Design review of a nanobody against Thermoplasma precorrin-8X methylmutase

Target sequence: MRIRYEIEFDSGSMRLSSPNHSAVINMGLNAVIAGDLEKIIFDAIYAEVLNQMGSDRREHDFKMIEKRSFSIIDSMLPRDIGYPMRHIVMKIVHSTADFAMVNLVRYSEGFFQSMVSRLRAGTTIIVDSEMVRSGIYAKPVLNKNKIACYLNDDETAEIAEQRGITRSAAGIMKGLLKNRNSAIVIGNSPTALDQAITMIEENGWYDVPVVGVPVGFVNAKSVKDRLMSSSIEHFTVYGHRGGSSVAASIVNGFGRFL

Starting nanobody: EVQLVESGGGVVQPGGSLRLSCAASGFSFEYFGMSWVRQAPGKGPEWVSSIAVTGDKTLYADSVKGRFTISRDNSKNTLYLQMNSLRPEDTALYYCARDNGVGAIRPGLSSIDHSSQGTLVTVSS

Modelled complex:
Amino acid sequence: MRIRYEIEFDSGSMRLSSPNHSAVINMGLNAVIAGDLEKIIFDAIYAEVLNQMGSDRREHDFKMIEKRSFSIIDSMLPRDIGYPMRHIVMKIVHSTADFAMVNLVRYSEGFFQSMVSRLRAGTTIIVDSEMVRSGIYAKPVLNKNKIACYLNDDETAEIAEQRGITRSAAGIMKGLLKNRNSAIVIGNSPTALDQAITMIEENGWYDVPVVGVPVGFVNAKSVKDRLMSSSIEHFTVYGHRGGSSVAASIVNGFGRFL
Amino acid sequence: EVQLVESGGGVVQPGGSLRLSCAASGFSFEYFGMSWVRQAPGKGPEWVSSIAVTGDKTLYADSVKGRFTISRDNSKNTLYLQMNSLRPEDTALYYCARDNGVGAIRPGLSSIDHSSQGTLVTVSS
Repeated sequence: MRIRYEIEFDSGSMRLSSPNHSAVINMGLNAVIAGDLEKIIFDAIYAEVLNQMGSDRREHDFKMIEKRSFSIIDSMLPRDIGYPMRHIVMKIVHSTADFAMVNLVRYSEGFFQSMVSRLRAGTTIIVDSEMVRSGIYAKPVLNKNKIACYLNDDETAEIAEQRGITRSAAGIMKGLLKNRNSAIVIGNSPTALDQAITMIEENGWYDVPVVGVPVGFVNAKSVKDRLMSSSIEHFTVYGHRGGSSVAASIVNGFGRFL
Repeated sequence: EVQLVESGGGVVQPGGSLRLSCAASGFSFEYFGMSWVRQAPGKGPEWVSSIAVTGDKTLYADSVKGRFTISRDNSKNTLYLQMNSLRPEDTALYYCARDNGVGAIRPGLSSIDHSSQGTLVTVSS
């Protein structure tokens, strides 16, 4: 699909227009002053492409939207992000509509190979929350791999109380103890990520790859820094950003390699 | 209520073997590290061995290394200590203990939060 737009800027707003459609995208003055103009333009174009295609929700149109979104994202992504991780990063940007994520992703050199080998062989993907589980939809992932969330199990609550840890951390502890063949995907809880790192290190389970993208001001950055400093194969998002949609999009991004 | 009940103590000749067992109840056994501690007559408690939550990591006091083997069976909520090549200095009251450490097992008593009543092991000719 070829889309042509005129872009007009007026006092903190941008108008995208074409013969058939127009949209006004409001930009805060602070975003214009502090932001990368290329990022602002990308976000606006990407949101408008999705909006135009969102009125038709047939399966055909979903695949078409994703392919075109990836072409746009690829043209704007820094060249030093190479394949295969380039596809994973593009999946994050597509799913979040947030190009700023490109500058915040961090991953270990061996993460892609560790994760893809696990997913191809068939593994249990242990997630910290139901939001992460429900966000994982990629059929090639789901066909060979189990997604497990232990957050709401009655035993998890008992473990949390008995050990004096959060329910999220106890869910990850249960998951790792029940599933030696696993991959860890943390979208929400800094304490769950901290638990995973501790157990992997104490048991020497360096064959377990970790997606660690929890959110929050209190502990999220520090536990991600711990992950980045570890010998664990990992993917994370620097700082306070992350979340269940980011965690799920990373997993879904592996679908094309399975 | 946390309960730890040991068995398998007794009298044995030097060079002999004993296997201690510790039945655990009142807590989620498989989510805790476990330790053995001993106290010889007239002495303070001495850490003997620890086993991690998974059973994959074990640690031993130098005085028992190579002779004692700690193990656990989470399906039976039971901790074991296999004691081989026993010496008179191994004579002690042996306690099993719950270890609240998160993963790293460390020598000593600092992370122990509950212990049993003890079973006597006497090594004499």

The target site was mostly helical, comprising Glu155, Glu158, Ile159, Gln162, Arg163, Met173, Lys174, Leu177, Lys178, Gln195, Thr198, Met199, Glu202 and Asn203, with Trp205 in a loop. Numbering is sequential along each chain, not by an antibody scheme. All structures and binding effects described here were computed rather than measured. Each trial mutated the running best, initially the starting nanobody.

1. Tyr31 to His replaced a ring that lay against target Glu155, Ile159, Met173, Lys174 and Leu177, while its backbone hydrogen-bonded to Arg163. The mutation was expected to reduce affinity greatly. No reliable pose emerged, suggesting that the smaller, more polar ring could not fill this largely nonpolar pocket.

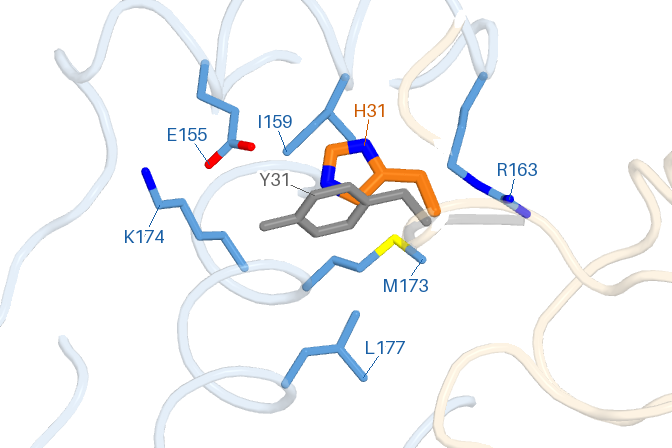
Tyr31 (gray) to His (orange), overlaid on the earlier pose, with target Ile159, Met173 and Leu177 in blue. These views use one predicted model apiece and draw its polar contacts as dashes; the text follows the consensus of the predictions, so the two can differ.

2. Ser28 to Leu changed a residue that hydrogen-bonded to target Gln162 through both side chain and backbone. It was expected to enhance affinity and became the running best. Leucine kept the backbone bond and rested against target Glu158, Ile159 and Gln162, probably burying enough surface to outweigh the lost hydroxyl bond.

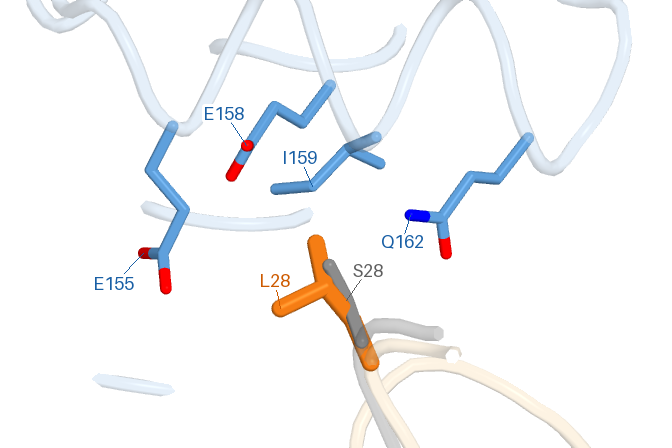
Ser28 to Leu, with target Glu158, Ile159 and Gln162.

3. Val53 to Leu and Thr54 to Leu came together. Valine had touched target Leu177, while threonine had hydrogen-bonded to Asn203 and contacted Trp205. The pair was expected to enhance affinity greatly and was carried forward. Both leucines met target Leu177, and Leu54 also lay against Trp205. Fuller coverage of this hydrophobic patch likely repaid the lost hydrogen bond.

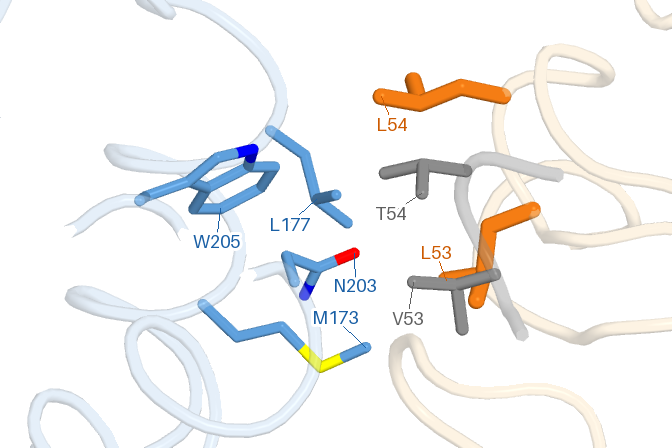
Val53 to Leu and Thr54 to Leu, with target Leu177, Asn203 and Trp205.

4. Tyr31 to Gln and Phe32 to Glu replaced adjacent aromatics. Tyrosine occupied its pocket, now also hydrogen-bonding to target Glu155, and phenylalanine leaned on Gln162 and Arg163. A large reduction in affinity was expected. The complex could not be modelled confidently, plausibly because flexible polar chains replaced broad packing surfaces.

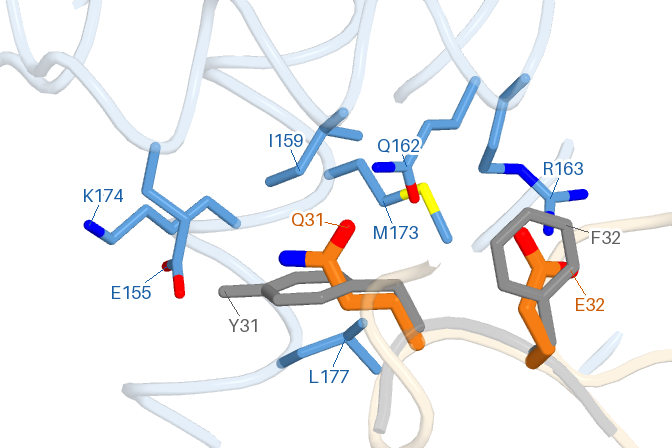
Tyr31 to Gln and Phe32 to Glu on the earlier pose, with target Ile159, Gln162 and Arg163.

5. Leu28 to Gln was paired with Arg98 to Leu. Leu28 covered target Glu155, Glu158, Ile159 and Gln162, whereas the arginine only grazed Gln162. Together they were expected to reduce affinity sharply, and no dependable pose resulted. Either lost hydrophobic packing or lost support for the nanobody's CDR3 loop could have been responsible.

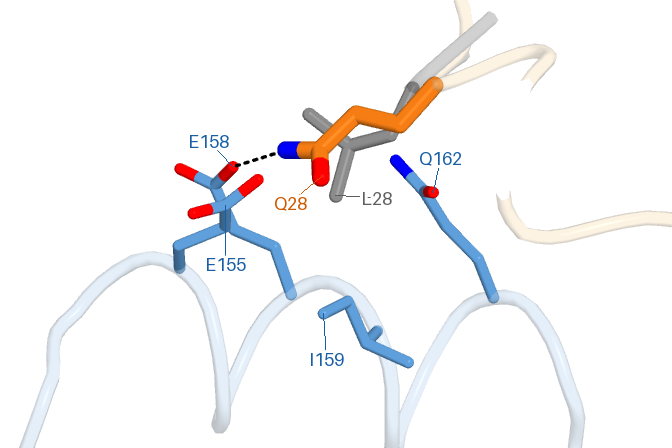
Leu28 to Gln, with target Glu155, Glu158, Ile159 and Gln162.

6. Tyr31 to Arg and Gly101 to Ala altered the pocket tyrosine and a glycine in light contact with target Arg163. Expected affinity was greatly reduced, and the nanobody's placement was uncertain. Arginine's charge may have been unwelcome beside target Met173, Lys174 and Leu177, though the alanine's effect was not separated.

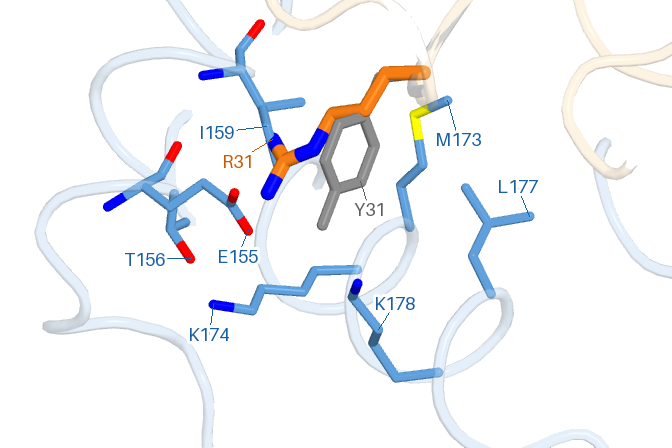
Tyr31 to Arg on the earlier pose, with target Glu155, Met173, Lys174 and Leu177.

7. Val102 to Thr put a hydroxyl on a residue that sat against target Met199 and Glu202, its backbone bonded to Asn203. This was expected to reduce affinity. Threonine only brushed target Arg163, Gln195 and Thr198. The loop's hydrogen bonds to Arg163 rearranged, and binder Ala104 lost its backbone bond to target Glu202. Since the two side chains are similar in size, polarity was the likely cause.

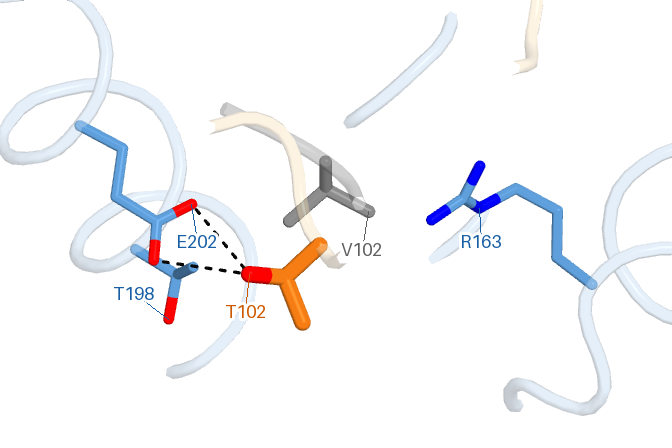
Val102 to Thr, with the old binder overlaid on the new pose, beside target Arg163, Thr198 and Glu202.

8. Phe32 to Asn and Gly103 to Lys replaced the ring against target Gln162 and Arg163 and a glycine that skimmed Glu202 and Asn203. The combination was expected to reduce affinity greatly. Without a trustworthy pose, lost aromatic packing and a crowded loop both remained possible explanations.

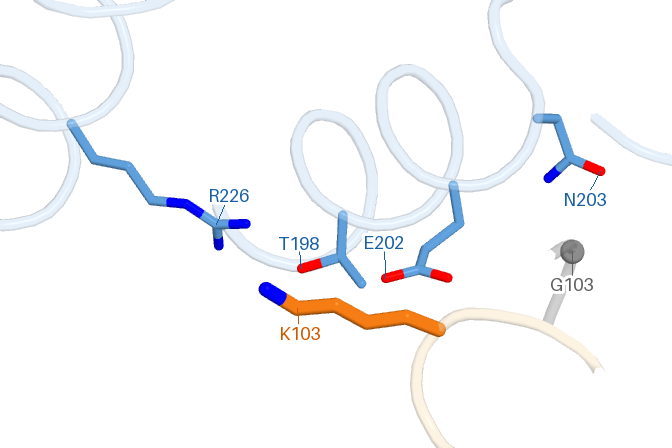
Gly103 to Lys on the earlier pose, with target Thr198, Glu202, Asn203 and Arg226.

9. Leu109 to Ile changed a residue with no persistent target contact. A reduction in affinity was expected. Isoleucine made no lasting contact either, so the contacts did not explain the result.

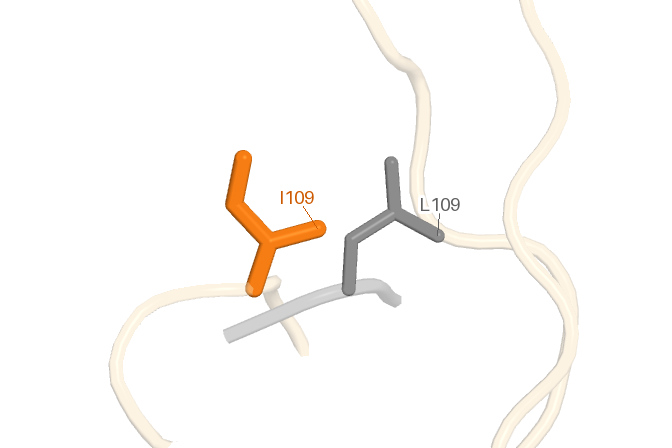
Leu109 to Ile, with no target residue near enough to draw.

10. Leu28 to Thr and Leu53 to Val shortened the side chains lying on the target's Ile159 patch and Leu177, respectively. They were expected to reduce affinity greatly. Thr28 hydrogen-bonded to target Gln162 but lost the packing, Val53 still reached Leu177, and binder Val102 gained contact with target Thr198. The contacts pointed toward position 28, in line with trial 2, but either mutation could have contributed.

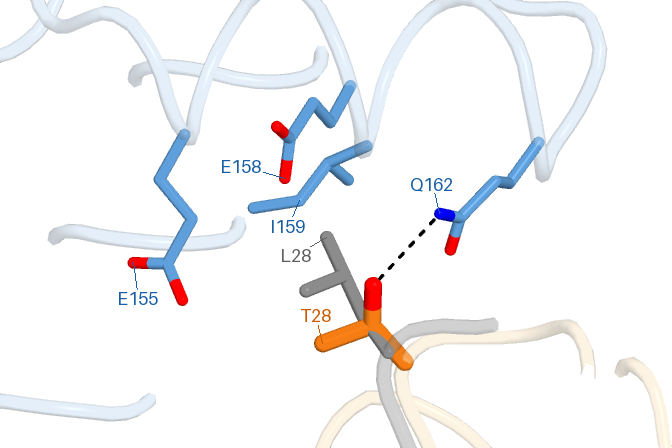
Leu28 to Thr, with target Glu158, Ile159 and Gln162.

11. Gly103 to Asn added a side chain where the binder had scarcely met target Glu202 and Asn203. It was expected to reduce affinity. Asparagine contacted both and made a backbone bond to Glu202, while binder Gly101 and Val102 gained contacts with target Arg163 and Thr198. However, binder Ala104 lost its backbone bond to Glu202, suggesting that loop geometry mattered more than added contact.

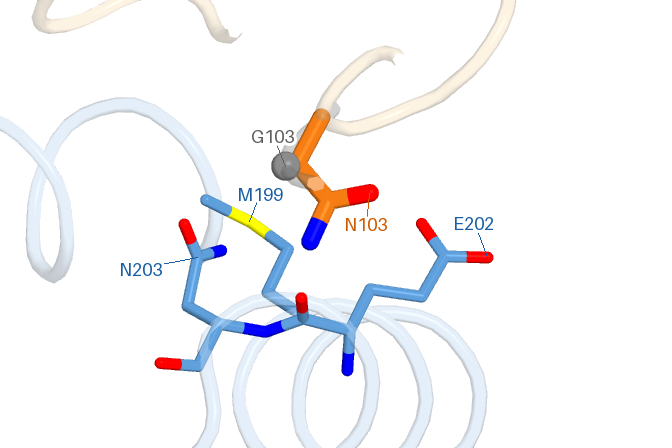
Gly103 to Asn, with target Met199, Glu202 and Asn203.

12. Leu54 to Ala trimmed the side chain spanning target Leu177 and Trp205. Affinity was expected to fall steeply. Alanine hardly reached Leu177 and lost Trp205, which argued for hydrophobic bulk here. Farther away, binder Gly101 gained a backbone bond to target Arg163, and Ala104 lost its own to Glu202.

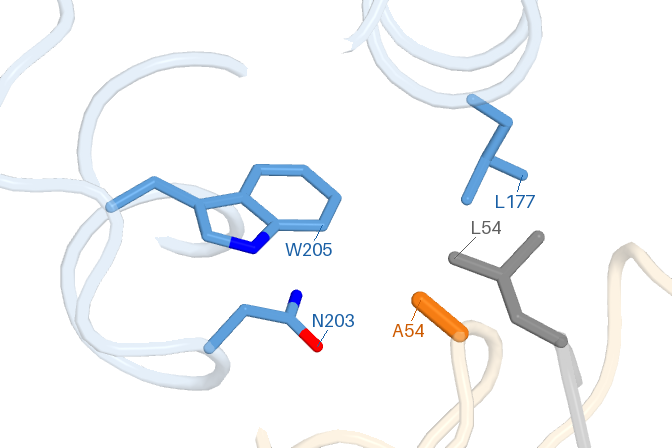
Leu54 to Ala, with target Leu177, Asn203 and Trp205.

13. Phe27 to Ile and Tyr31 to Ser changed a ring at the edge of target Gln162 and the pocket tyrosine. The pair was expected to reduce affinity greatly and gave no credible pose. Serine probably left the pocket unfilled, consistent with the other Tyr31 replacements, although Ile27 may also have disturbed the loop.

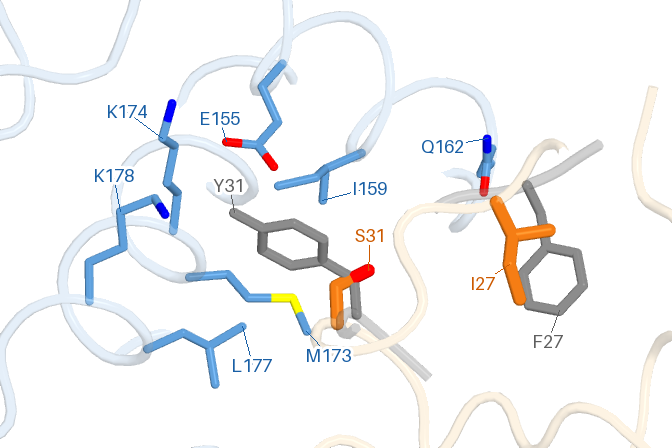
Phe27 to Ile and Tyr31 to Ser, with target Ile159, Gln162, Met173 and Leu177.

14. Val102 to His and Arg106 to Tyr replaced the valine on target Met199 and Glu202 and an arginine salt-bridged to Glu202. A large reduction in affinity was expected. His102 only grazed target Arg163, Gln195 and Thr198, Tyr106 held no steady contact, and Ala104 lost its backbone bond. New contacts between binder Asn100 and target Arg163 apparently could not offset the looser hold around Glu202.

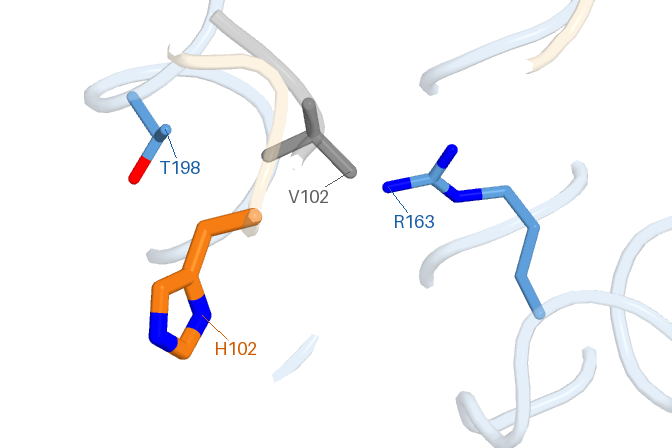
Val102 to His, with the old binder overlaid on the new pose, beside target Arg163 and Thr198.

15. Gly101 to Ser accompanied Ala104 to Lys. Glycine had lightly touched target Arg163, and alanine had rested on Glu202 with a backbone-to-backbone hydrogen bond. The pair was expected to enhance affinity and became the running best. Ser101 stayed marginal, while Lys104 kept alanine's contacts and added a backbone hydrogen bond to Glu202. That bond and the complementary charge may have helped, though no salt bridge from lysine appeared and neither mutation was tested alone.

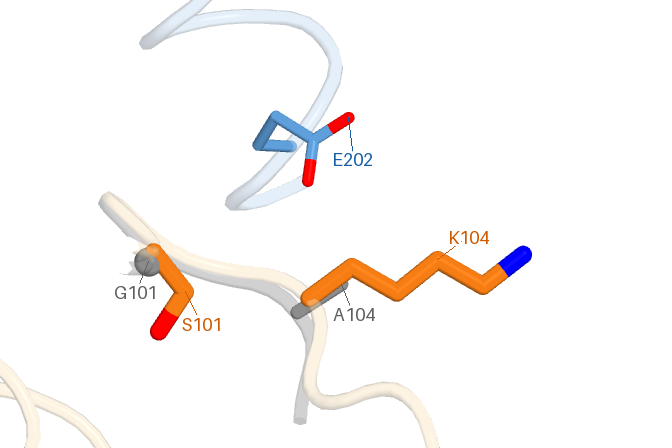
Gly101 to Ser and Ala104 to Lys, with target Glu202.

16. Lys57 to Ser and Ser101 to Leu changed peripheral residues, the first brushing target Glu202 and Asn203, the second Arg163. Expected affinity was essentially unchanged, and the pair was not kept. Ser57 had no lasting contact, Leu101 only skimmed Arg163, and binder Leu54 lost its packing against target Trp205. Both mutated positions seemed tolerant, unless opposing effects cancelled.

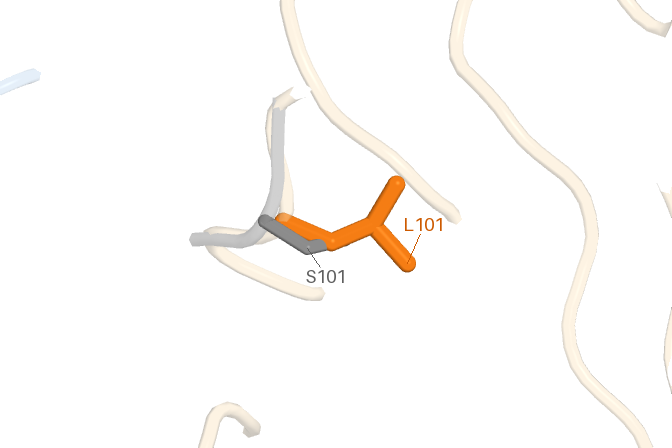
Ser101 to Leu, with no target residue near enough to draw.

17. Phe32 to Met and Val102 to His replaced the ring on target Gln162 and Arg163 and the valine on Met199 and Glu202. They were expected to reduce affinity greatly. Met32 retained the ring's partners, but His102 made only glancing contact with target Arg163 and Thr198. Binder Asn100 and Ser101 formed new bonds to Arg163, while Glu202 lost its backbone-to-backbone bond with Lys104 and its salt bridge with Arg106. The resemblance to trials 7 and 14 implicated position 102 without clearing Met32.

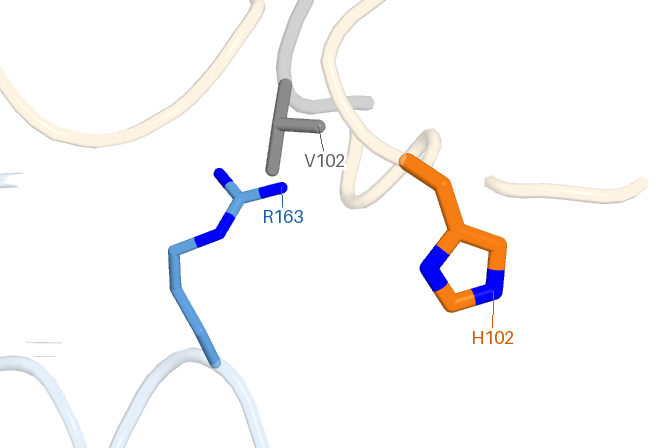
Val102 to His, with the old binder overlaid on the new pose, beside target Arg163.

The overall best design came from trial 15 and carried Ser28 to Leu, Val53 to Leu, Thr54 to Leu, Gly101 to Ser and Ala104 to Lys. Its interface was confidently predicted, and its expected affinity was greatly enhanced over the start.

Final nanobody: EVQLVESGGGVVQPGGSLRLSCAASGFLFEYFGMSWVRQAPGKGPEWVSSIALLGDKTLYADSVKGRFTISRDNSKNTLYLQMNSLRPEDTALYYCARDNSVGKIRPGLSSIDHSSQGTLVTVSS

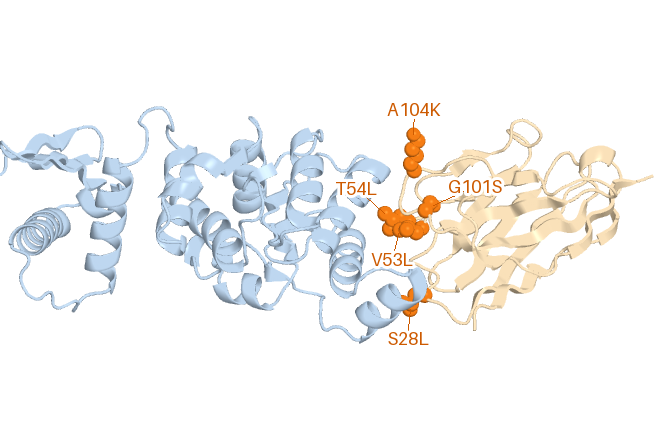
The final complex, with the target pale blue, the binder pale orange and the mutated side chains as orange spheres.

The predictions favored hydrophobic coverage of this helical surface. Binder Tyr31 filled the pocket around target Ile159, Met173 and Leu177, flanked by Leu28 on Ile159 and Phe32 on Gln162 and Arg163. Leucines at binder positions 53 and 54 covered target Leu177 and Trp205, with the clearer evidence for 54. In CDR3, the predictions preferred nonpolar Val102 against target Met199, glycine at 103, and Lys104 and Arg106 engaging target Glu202 through backbone bonds and a salt bridge, respectively. They disfavored replacing Tyr31, small or polar residues at 28 and 54, polar residues at 102, isoleucine at 109, and changes that broke the loop's backbone pairing with target Glu202.